# Substitutions in a minibinder against a Burkholderiales DUF2846 protein

The target was a DUF2846 domain-containing protein from Burkholderiales.

Target sequence: MYVVRKRWADAANVVELTVDGGARAETVPESFVRMRLPPGDHVLRANWPEGEAQMTVRGAAGEIRVIELAGSAWAWGSTYAFEPGDAASRERVLRVRMVADID

Starting binder sequence: QSREEFIARASLGNRDYVIRLLERDARKALEEYGGDEPEEIRIAADFLRKLRKLRERLKNAKSNEEFREAVREFINEFLSYVKKAQEYRQRNQ

Here is the predicted structure of the unmutated complex.
Amino acid sequence: MYVVRKRWADAANVVELTVDGGARAETVPESFVRMRLPPGDHVLRANWPEGEAQMTVRGAAGEIRVIELAGSAWAWGSTYAFEPGDAASRERVLRVRMVADID
Amino acid sequence: QSREEFIARASLGNRDYVIRLLERDARKALEEYGGDEPEEIRIAADFLRKLRKLRERLKNAKSNEEFREAVREFINEFLSYVKKAQEYRQRNQ
């Protein structure tokens, strides 16, 4: 499973990714996190100074999943959400750096 | 820029500029998170009603402190709306 972030709009923020209340990684723009998780339901949580978001993801054995951690910039700060990855998200994983590998 | 830094820079001297930024953000959020389902419409309508009251407070504030408090409440209601709208989408996907 891959959580990928786009380049811009929210470039200054580090957003903390947590998996199932345990393993943690710090995400930055233009990066991805790889997670090798057992089959079943997993809860992804993102935390930043102004808020939090979460998504439950069900994975099958051997399945590759790409999830976008998408940011929105406002005059006073930023918000983030997990969105299903698309073809562009999958292409971006190939071009940006890995900042964490959770196994 | 942090929320507290934004609020600290808000004053009666830049009132119109601050209101313009907050309203632009509100329009963008309504466009991004709005939908046609009854609950989505209800969440958006409740947000707009609160914003109308807050806009009057922003326009009529008599001191920097009053203005900053209204800005803080605007941002809090904005965050509440975004969270409710995001949660609805996840439950109904």

All structures and binding outcomes described here were computed, and none was measured.

## Trial 1: Phe6→Trp/Gly13→Lys

Binder Phe6, in helix 1, rested against target loop residues Ala75 and Trp76, while Gly13, in a binder loop, made no lasting contact. The pair of substitutions was predicted to improve binding and became the baseline.

Trp6 kept both contacts and added a hydrogen bond to the Ala75 backbone, plausibly through the ring NH that phenylalanine lacks. Lys13 stayed off the target. Binder Arg3 traded a backbone hydrogen bond with target Trp76 for bonds to target Glu50, and binder Lys28 gained one to the backbone of target Ala73. Trp6 seemed the likelier contributor, but it was not tested alone.

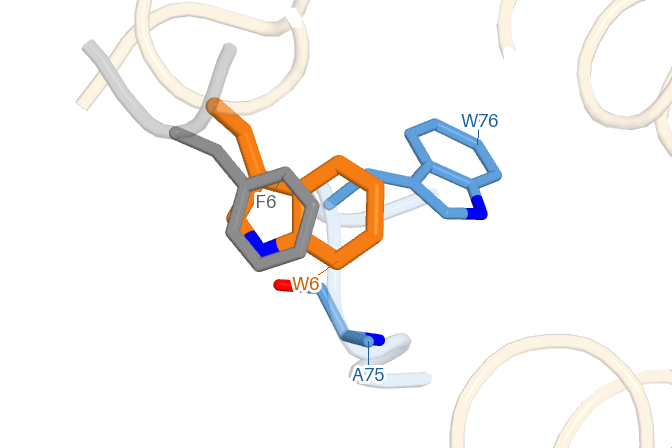
Phe6→Trp beside target Ala75 and Trp76, with the old side chain in gray, the new one in orange and target residues in blue. The close-ups each come from a single predicted structure, whose polar contacts are dashed; some don't hold up in repeat predictions, and the text doesn't count them.

## Trial 2: Arg3→Gln/Phe78→Glu

Binder Arg3, in helix 1, formed hydrogen bonds and a salt bridge with target Glu50 and leaned on target Trp76. Binder Phe78, in helix 4, lay against target Trp74 and Trp76. The calculation strongly disfavored the variant.

It could not be placed reliably on the target. Losing a charge pair and putting a carboxylate against two aromatic rings could each have been costly.

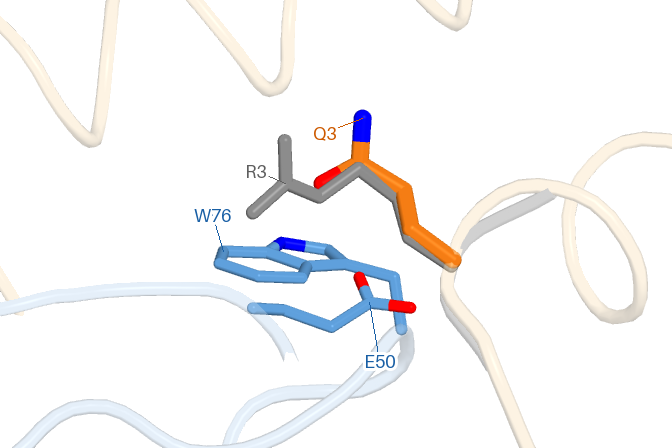
Arg3→Gln overlaid on the baseline pose, with target Glu50 and Trp76.

## Trial 3: Arg3→Ile/Phe78→Trp

The same binder positions, one facing target Glu50 and Trp76 and the other both target tryptophans, now received hydrophobic residues. This design was much less likely to bind, by the model.

No dependable complex emerged. Isoleucine cannot reproduce arginine's polar side-chain interactions, and tryptophan may have been too bulky for the space Phe78 filled.

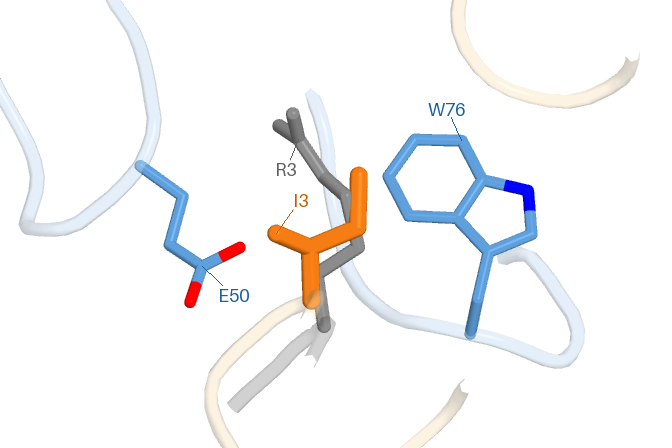
Arg3→Ile superimposed on the baseline pose, near target Glu50 and Trp76.

## Trial 4: Arg3→Leu/Glu32→Val

Binder Arg3, the partner of target Glu50 and Trp76, was replaced along with Glu32, a helix 2 residue close to the like charge of target Glu83. The substitutions were expected to reduce affinity.

Leu3 still touched Trp76 but lost the links to Glu50, and Val32 had no persistent contact. Any relief from charge repulsion apparently failed to make up for what was lost.

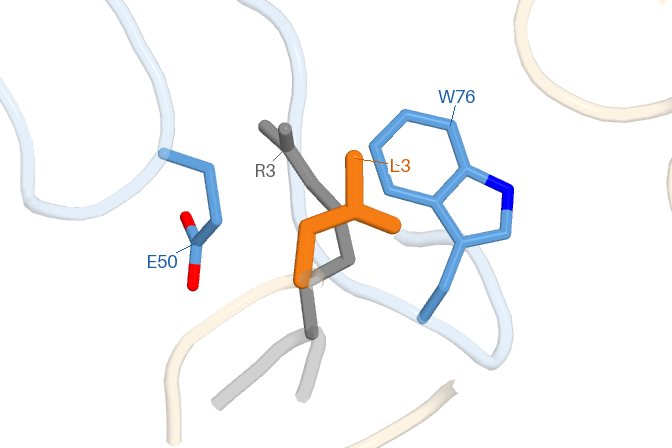
Arg3→Leu with target Glu50 and Trp76.

## Trial 5: Arg3→Glu/Ile75→Val

This trial reversed the charge of binder Arg3, beside target Glu50, and shortened binder Ile75, which met target Trp76 from helix 4. The combination was predicted to be very harmful.

The model found no convincing bound arrangement. Glu3 may have been repelled by Glu50, while valine, one carbon smaller than isoleucine, may have covered Trp76 less well.

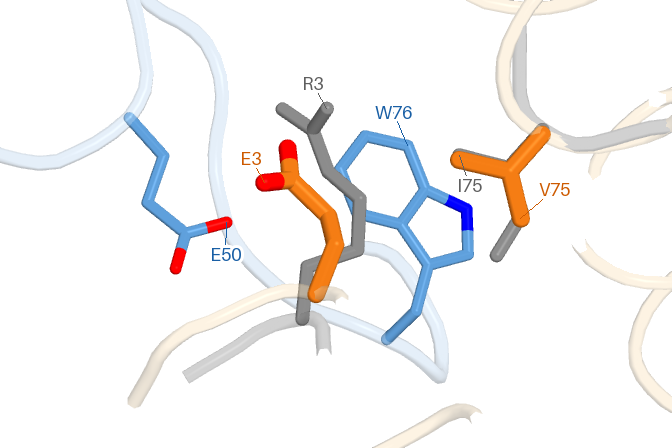
Arg3→Glu/Ile75→Val laid over the baseline pose, with target Glu50 and Trp76.

## Trial 6: Leu21→Trp/Asp25→Glu/Gln86→Leu

In binder helix 2, Leu21 touched target Ala75, and Asp25 lay against target Trp74 while hydrogen bonding to the Ala75 backbone. Gln86, in helix 4, touched target Ala81. Changing all three was predicted to impair binding severely.

The binder's position became uncertain. Two larger side chains may have crowded the target loop. Even aspartate to glutamate, which preserves charge, can push a hydrogen-bonding group out of place.

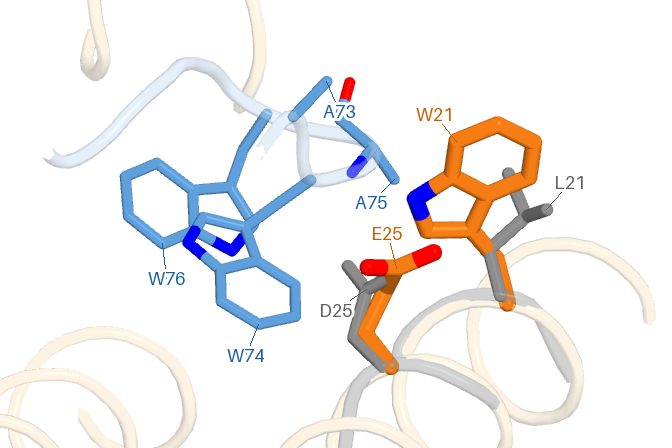
Leu21→Trp/Asp25→Glu overlaid on the baseline pose, along target Ala73 to Trp76.

## Trial 7: Val82→Leu/Gln86→Asn

Both positions lay in binder helix 4, where Val82 made no consistent contact and Gln86 rested on target Ala81. The substitutions were expected to enhance affinity and were carried into the baseline.

Leu82 reached target Trp74 and Thr79, and Asn86 hydrogen bonded to the backbone of target Phe82. Binder Tyr33 also gained a hydrogen bond to target Ser72 and contact with Trp74. The longer leucine probably filled a gap while the shorter amide suited the target strand, though their contributions could not be separated.

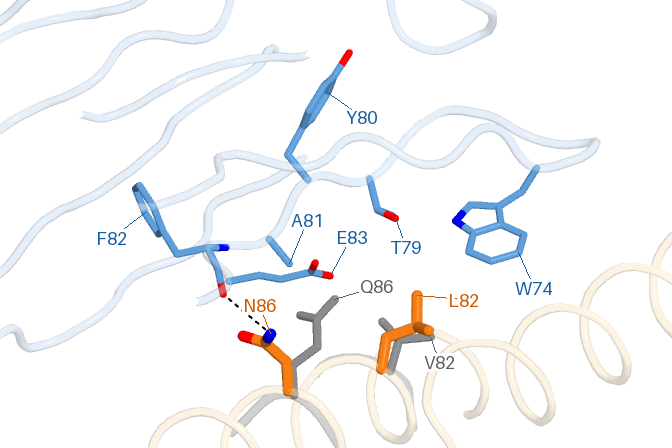
Val82→Leu/Gln86→Asn with target Trp74 and the stretch from Thr79 to Glu83.

## Trial 8: Tyr33→His/Arg89→Lys

Binder Tyr33, in helix 2, hydrogen bonded to target Ser72 and touched target Trp74, whereas Arg89, in helix 4, had no regular target partner. The variant was far less likely to bind, by the model.

It yielded no trustworthy complex. Histidine might not reach as far as tyrosine, but there were no reliable contacts to explain the result.

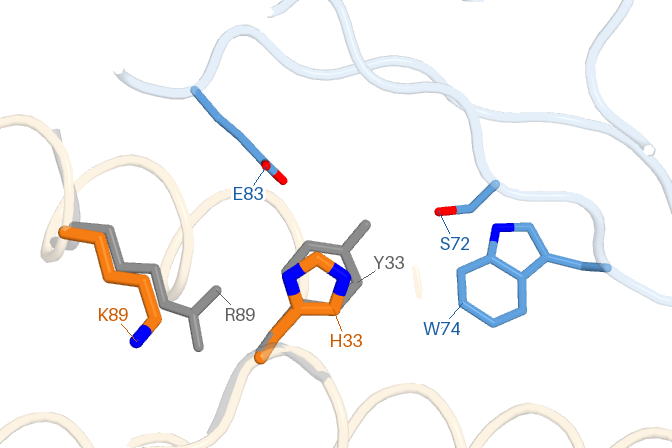
Tyr33→His/Arg89→Lys superimposed on the baseline pose, with target Ser72, Trp74 and Glu83.

## Trial 9: Trp6→His/Phe78→Tyr

Binder Trp6 covered target Ala75 and Trp76 and hydrogen bonded to the Ala75 backbone, while binder Phe78 touched both target tryptophans. These exchanges between aromatic residues were predicted to be highly harmful.

No binding mode was well defined. Histidine offers less surface than tryptophan, and tyrosine brings a hydroxyl into a largely nonpolar contact, so either could have spoiled the fit.

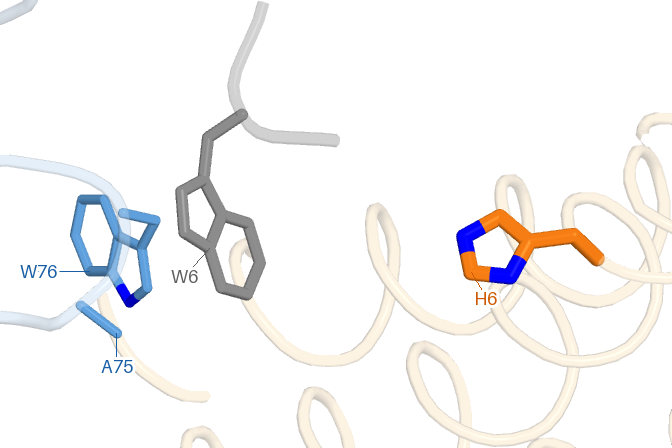
Trp6→His laid over the baseline pose, beside target Ala75 and Trp76.

## Trial 10: Ser2→Arg/Arg3→His

Ser2, in the binder's opening loop, only grazed target Glu50. Its neighbor Arg3 hydrogen bonded to that glutamate and lay against target Trp76. The calculation heavily disfavored the pair.

Arg2 formed a salt bridge with Glu50, but His3 kept only the Trp76 contact, and binder Tyr33 lost touch with target Trp74. A nearby positive charge apparently could not replace the hydrogen bonds made from position 3.

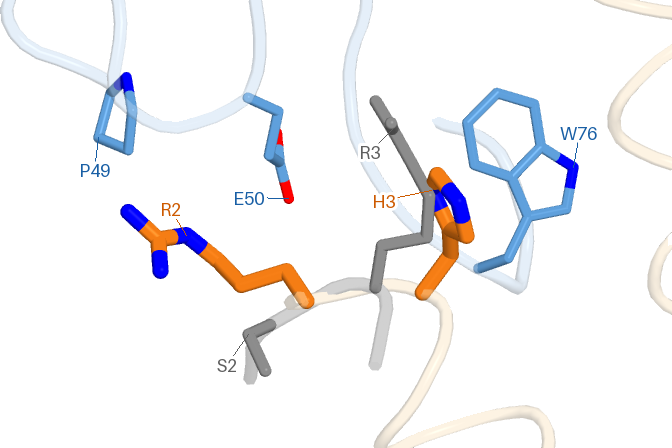
Ser2→Arg/Arg3→His with target Pro49, Glu50 and Trp76.

## Trial 11: Glu4→Gln/Leu22→Glu

Binder Glu4, in helix 1, had marginal contact with target Glu50, as did Leu22, in helix 2, with target Trp76. The substitutions were expected to reduce affinity sharply.

The model could not settle on a placement, which such slight contacts did not explain. One possibility was that a charge at position 22 disturbed the binder's own hydrophobic packing.

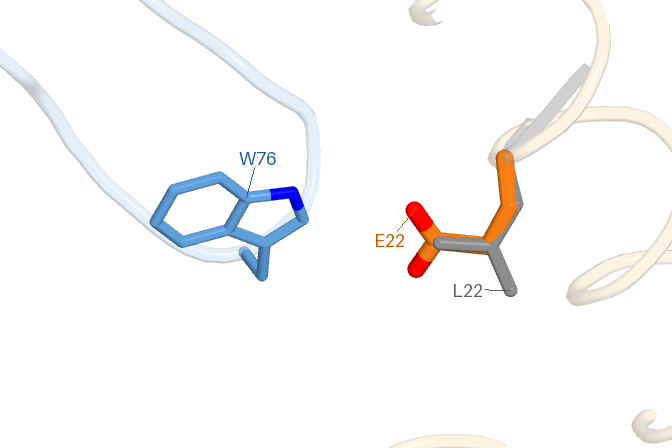
Leu22→Glu overlaid on the baseline pose, near target Trp76.

## Trial 12: Glu4→Tyr/Ala29→Asp/Leu82→Glu

Binder Glu4 brushed target Glu50, Ala29 in helix 2 sat against target Trp74, and binder Leu82 touched target Trp74 and Thr79. The triple substitution was predicted to impair binding greatly.

No reliable interface remained to inspect. Two nonpolar neighbors of Trp74 had become carboxylates, which are costly to remove from water. That was a likely cause, although Tyr4 could have contributed.

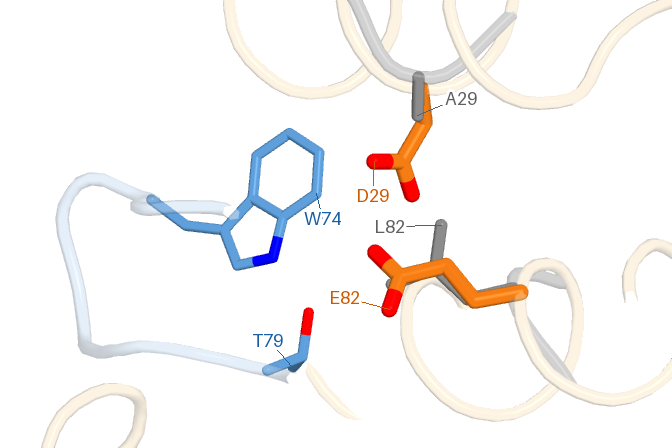
Ala29→Asp/Leu82→Glu superimposed on the baseline pose, with target Trp74 and Thr79.

## Trial 13: Gln1→Arg/Arg3→Gln

Gln1, at the binder's tip, skimmed target Ala75, while binder Arg3 engaged target Glu50 and Trp76. By the model, this variant was much less likely to bind.

Arg1 found no stable partner. Gln3 touched Glu50 and Trp76 and still bonded to Glu50 through its own backbone, but the bond to the glutamate's backbone disappeared. Binder Asn86 and Gln90 also lost hydrogen bonds to the backbone of target Phe82, suggesting that the disturbance spread across the interface.

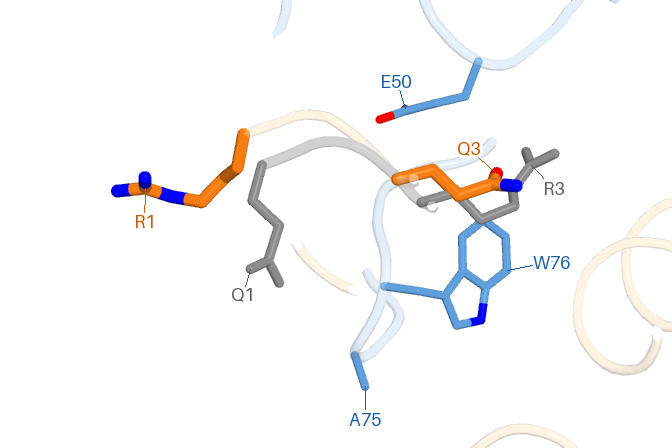
Gln1→Arg/Arg3→Gln with target Glu50, Ala75 and Trp76.

## Trial 14: Glu31→Arg/Tyr33→His/Arg89→Lys

The substitutions of trial 8 returned with a charge reversal at Glu31, in binder helix 2. Of the three old residues, only Tyr33 steadily contacted the target, at Ser72 and Trp74. The combination was predicted to be helpful and became the baseline.

Lys89 formed a salt bridge with target Glu83 and lay against it and target Pro84. His33 only grazed target Ser72 and Glu83, and Arg31 made no lasting contact. Yet Glu31→Arg was the sole difference from trial 8, so it accounted for the reversal in this background. The contacts did not show how. It may have made the binder less negative near Glu83 or altered interactions among the binder's helices.

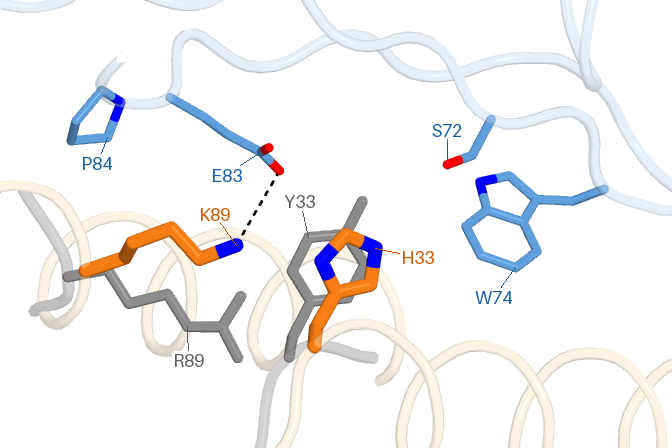
Tyr33→His/Arg89→Lys with target Ser72, Trp74, Glu83 and Pro84.

## Trial 15: Trp6→Leu/Asp25→Tyr/Lys28→Glu

All three binder residues hydrogen bonded to the target backbone, Trp6 and Asp25 at Ala75 and Lys28 at Ala73. Between them they also covered target Trp74 through Trp76. The calculation strongly disfavored their replacement.

The bound arrangement was unresolved. Leucine and charged glutamate side chains cannot donate hydrogen bonds, and tyrosine is much larger than aspartate, so the hold on the backbone was probably lost.

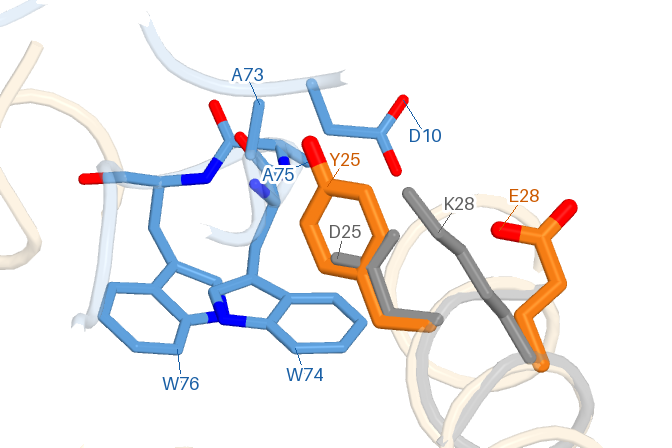
Asp25→Tyr/Lys28→Glu laid over the baseline pose, with target Asp10 and Ala73 to Trp76.

## Trial 16: Ala45→Glu/Ala70→Val

Neither Ala45, in binder helix 3, nor Ala70, in helix 4, had a steady target contact. The substitutions were predicted to be harmless but offered no clear gain, and the baseline was kept.

Both new side chains also stayed off the target, which probably explained the tolerance.

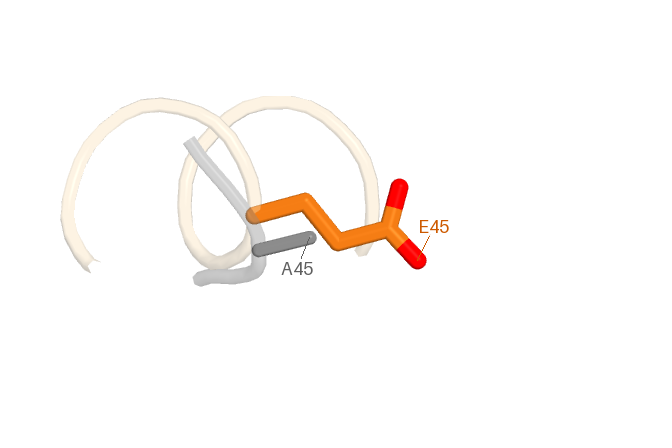
Ala45→Glu, with no target residue near enough to be drawn.

## The final design

The best design came from trial 14 and carried Phe6→Trp/Gly13→Lys/Glu31→Arg/Tyr33→His/Val82→Leu/Gln86→Asn/Arg89→Lys. By the model, it was far more likely to bind than the starting design, and its interface was predicted with confidence.

Final binder sequence: QSREEWIARASLKNRDYVIRLLERDARKALREHGGDEPEEIRIAADFLRKLRKLRERLKNAKSNEEFREAVREFINEFLSYLKKANEYKQRNQ

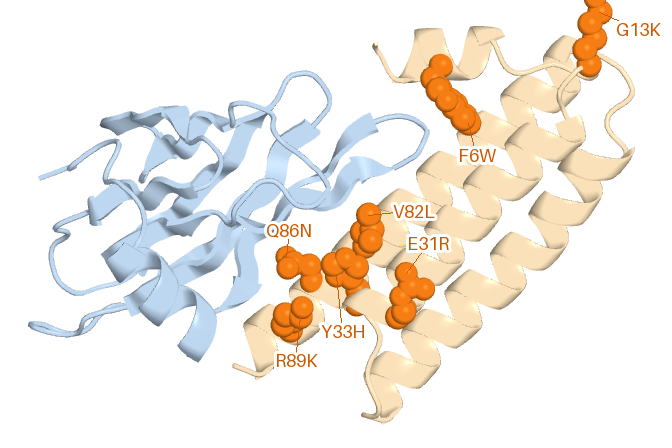
The final complex, with the target in pale blue, the binder in pale orange and side chains that differ from the start as orange spheres.

## What this target wants from a binder

The predictions favored a close, largely nonpolar fit around target Trp74, Ala75 and Trp76. The binder supplied it with aromatic Trp6 and Phe78, aliphatic Leu21, Ile75, Leu79 and Leu82, and small Ala29.

Around that patch, they favored polar side chains able to reach the target backbone: binder Arg3 to target Glu50, binder Trp6 and Asp25 to target Ala75, binder Lys28 to target Ala73, and the binder amides Asn86 and Gln90 to target Phe82. Binder Lys89 paired with target Glu83, although Lys89 and His33 were favored together only when Arg31 accompanied them.

The calculation disfavored every variant that replaced binder Arg3, Asp25 or Phe78, removed Trp6, or turned a nonpolar neighbor of the target tryptophans into an acid. These substitutions always came with others, so the case for avoiding them rested on recurring patterns rather than isolated effects.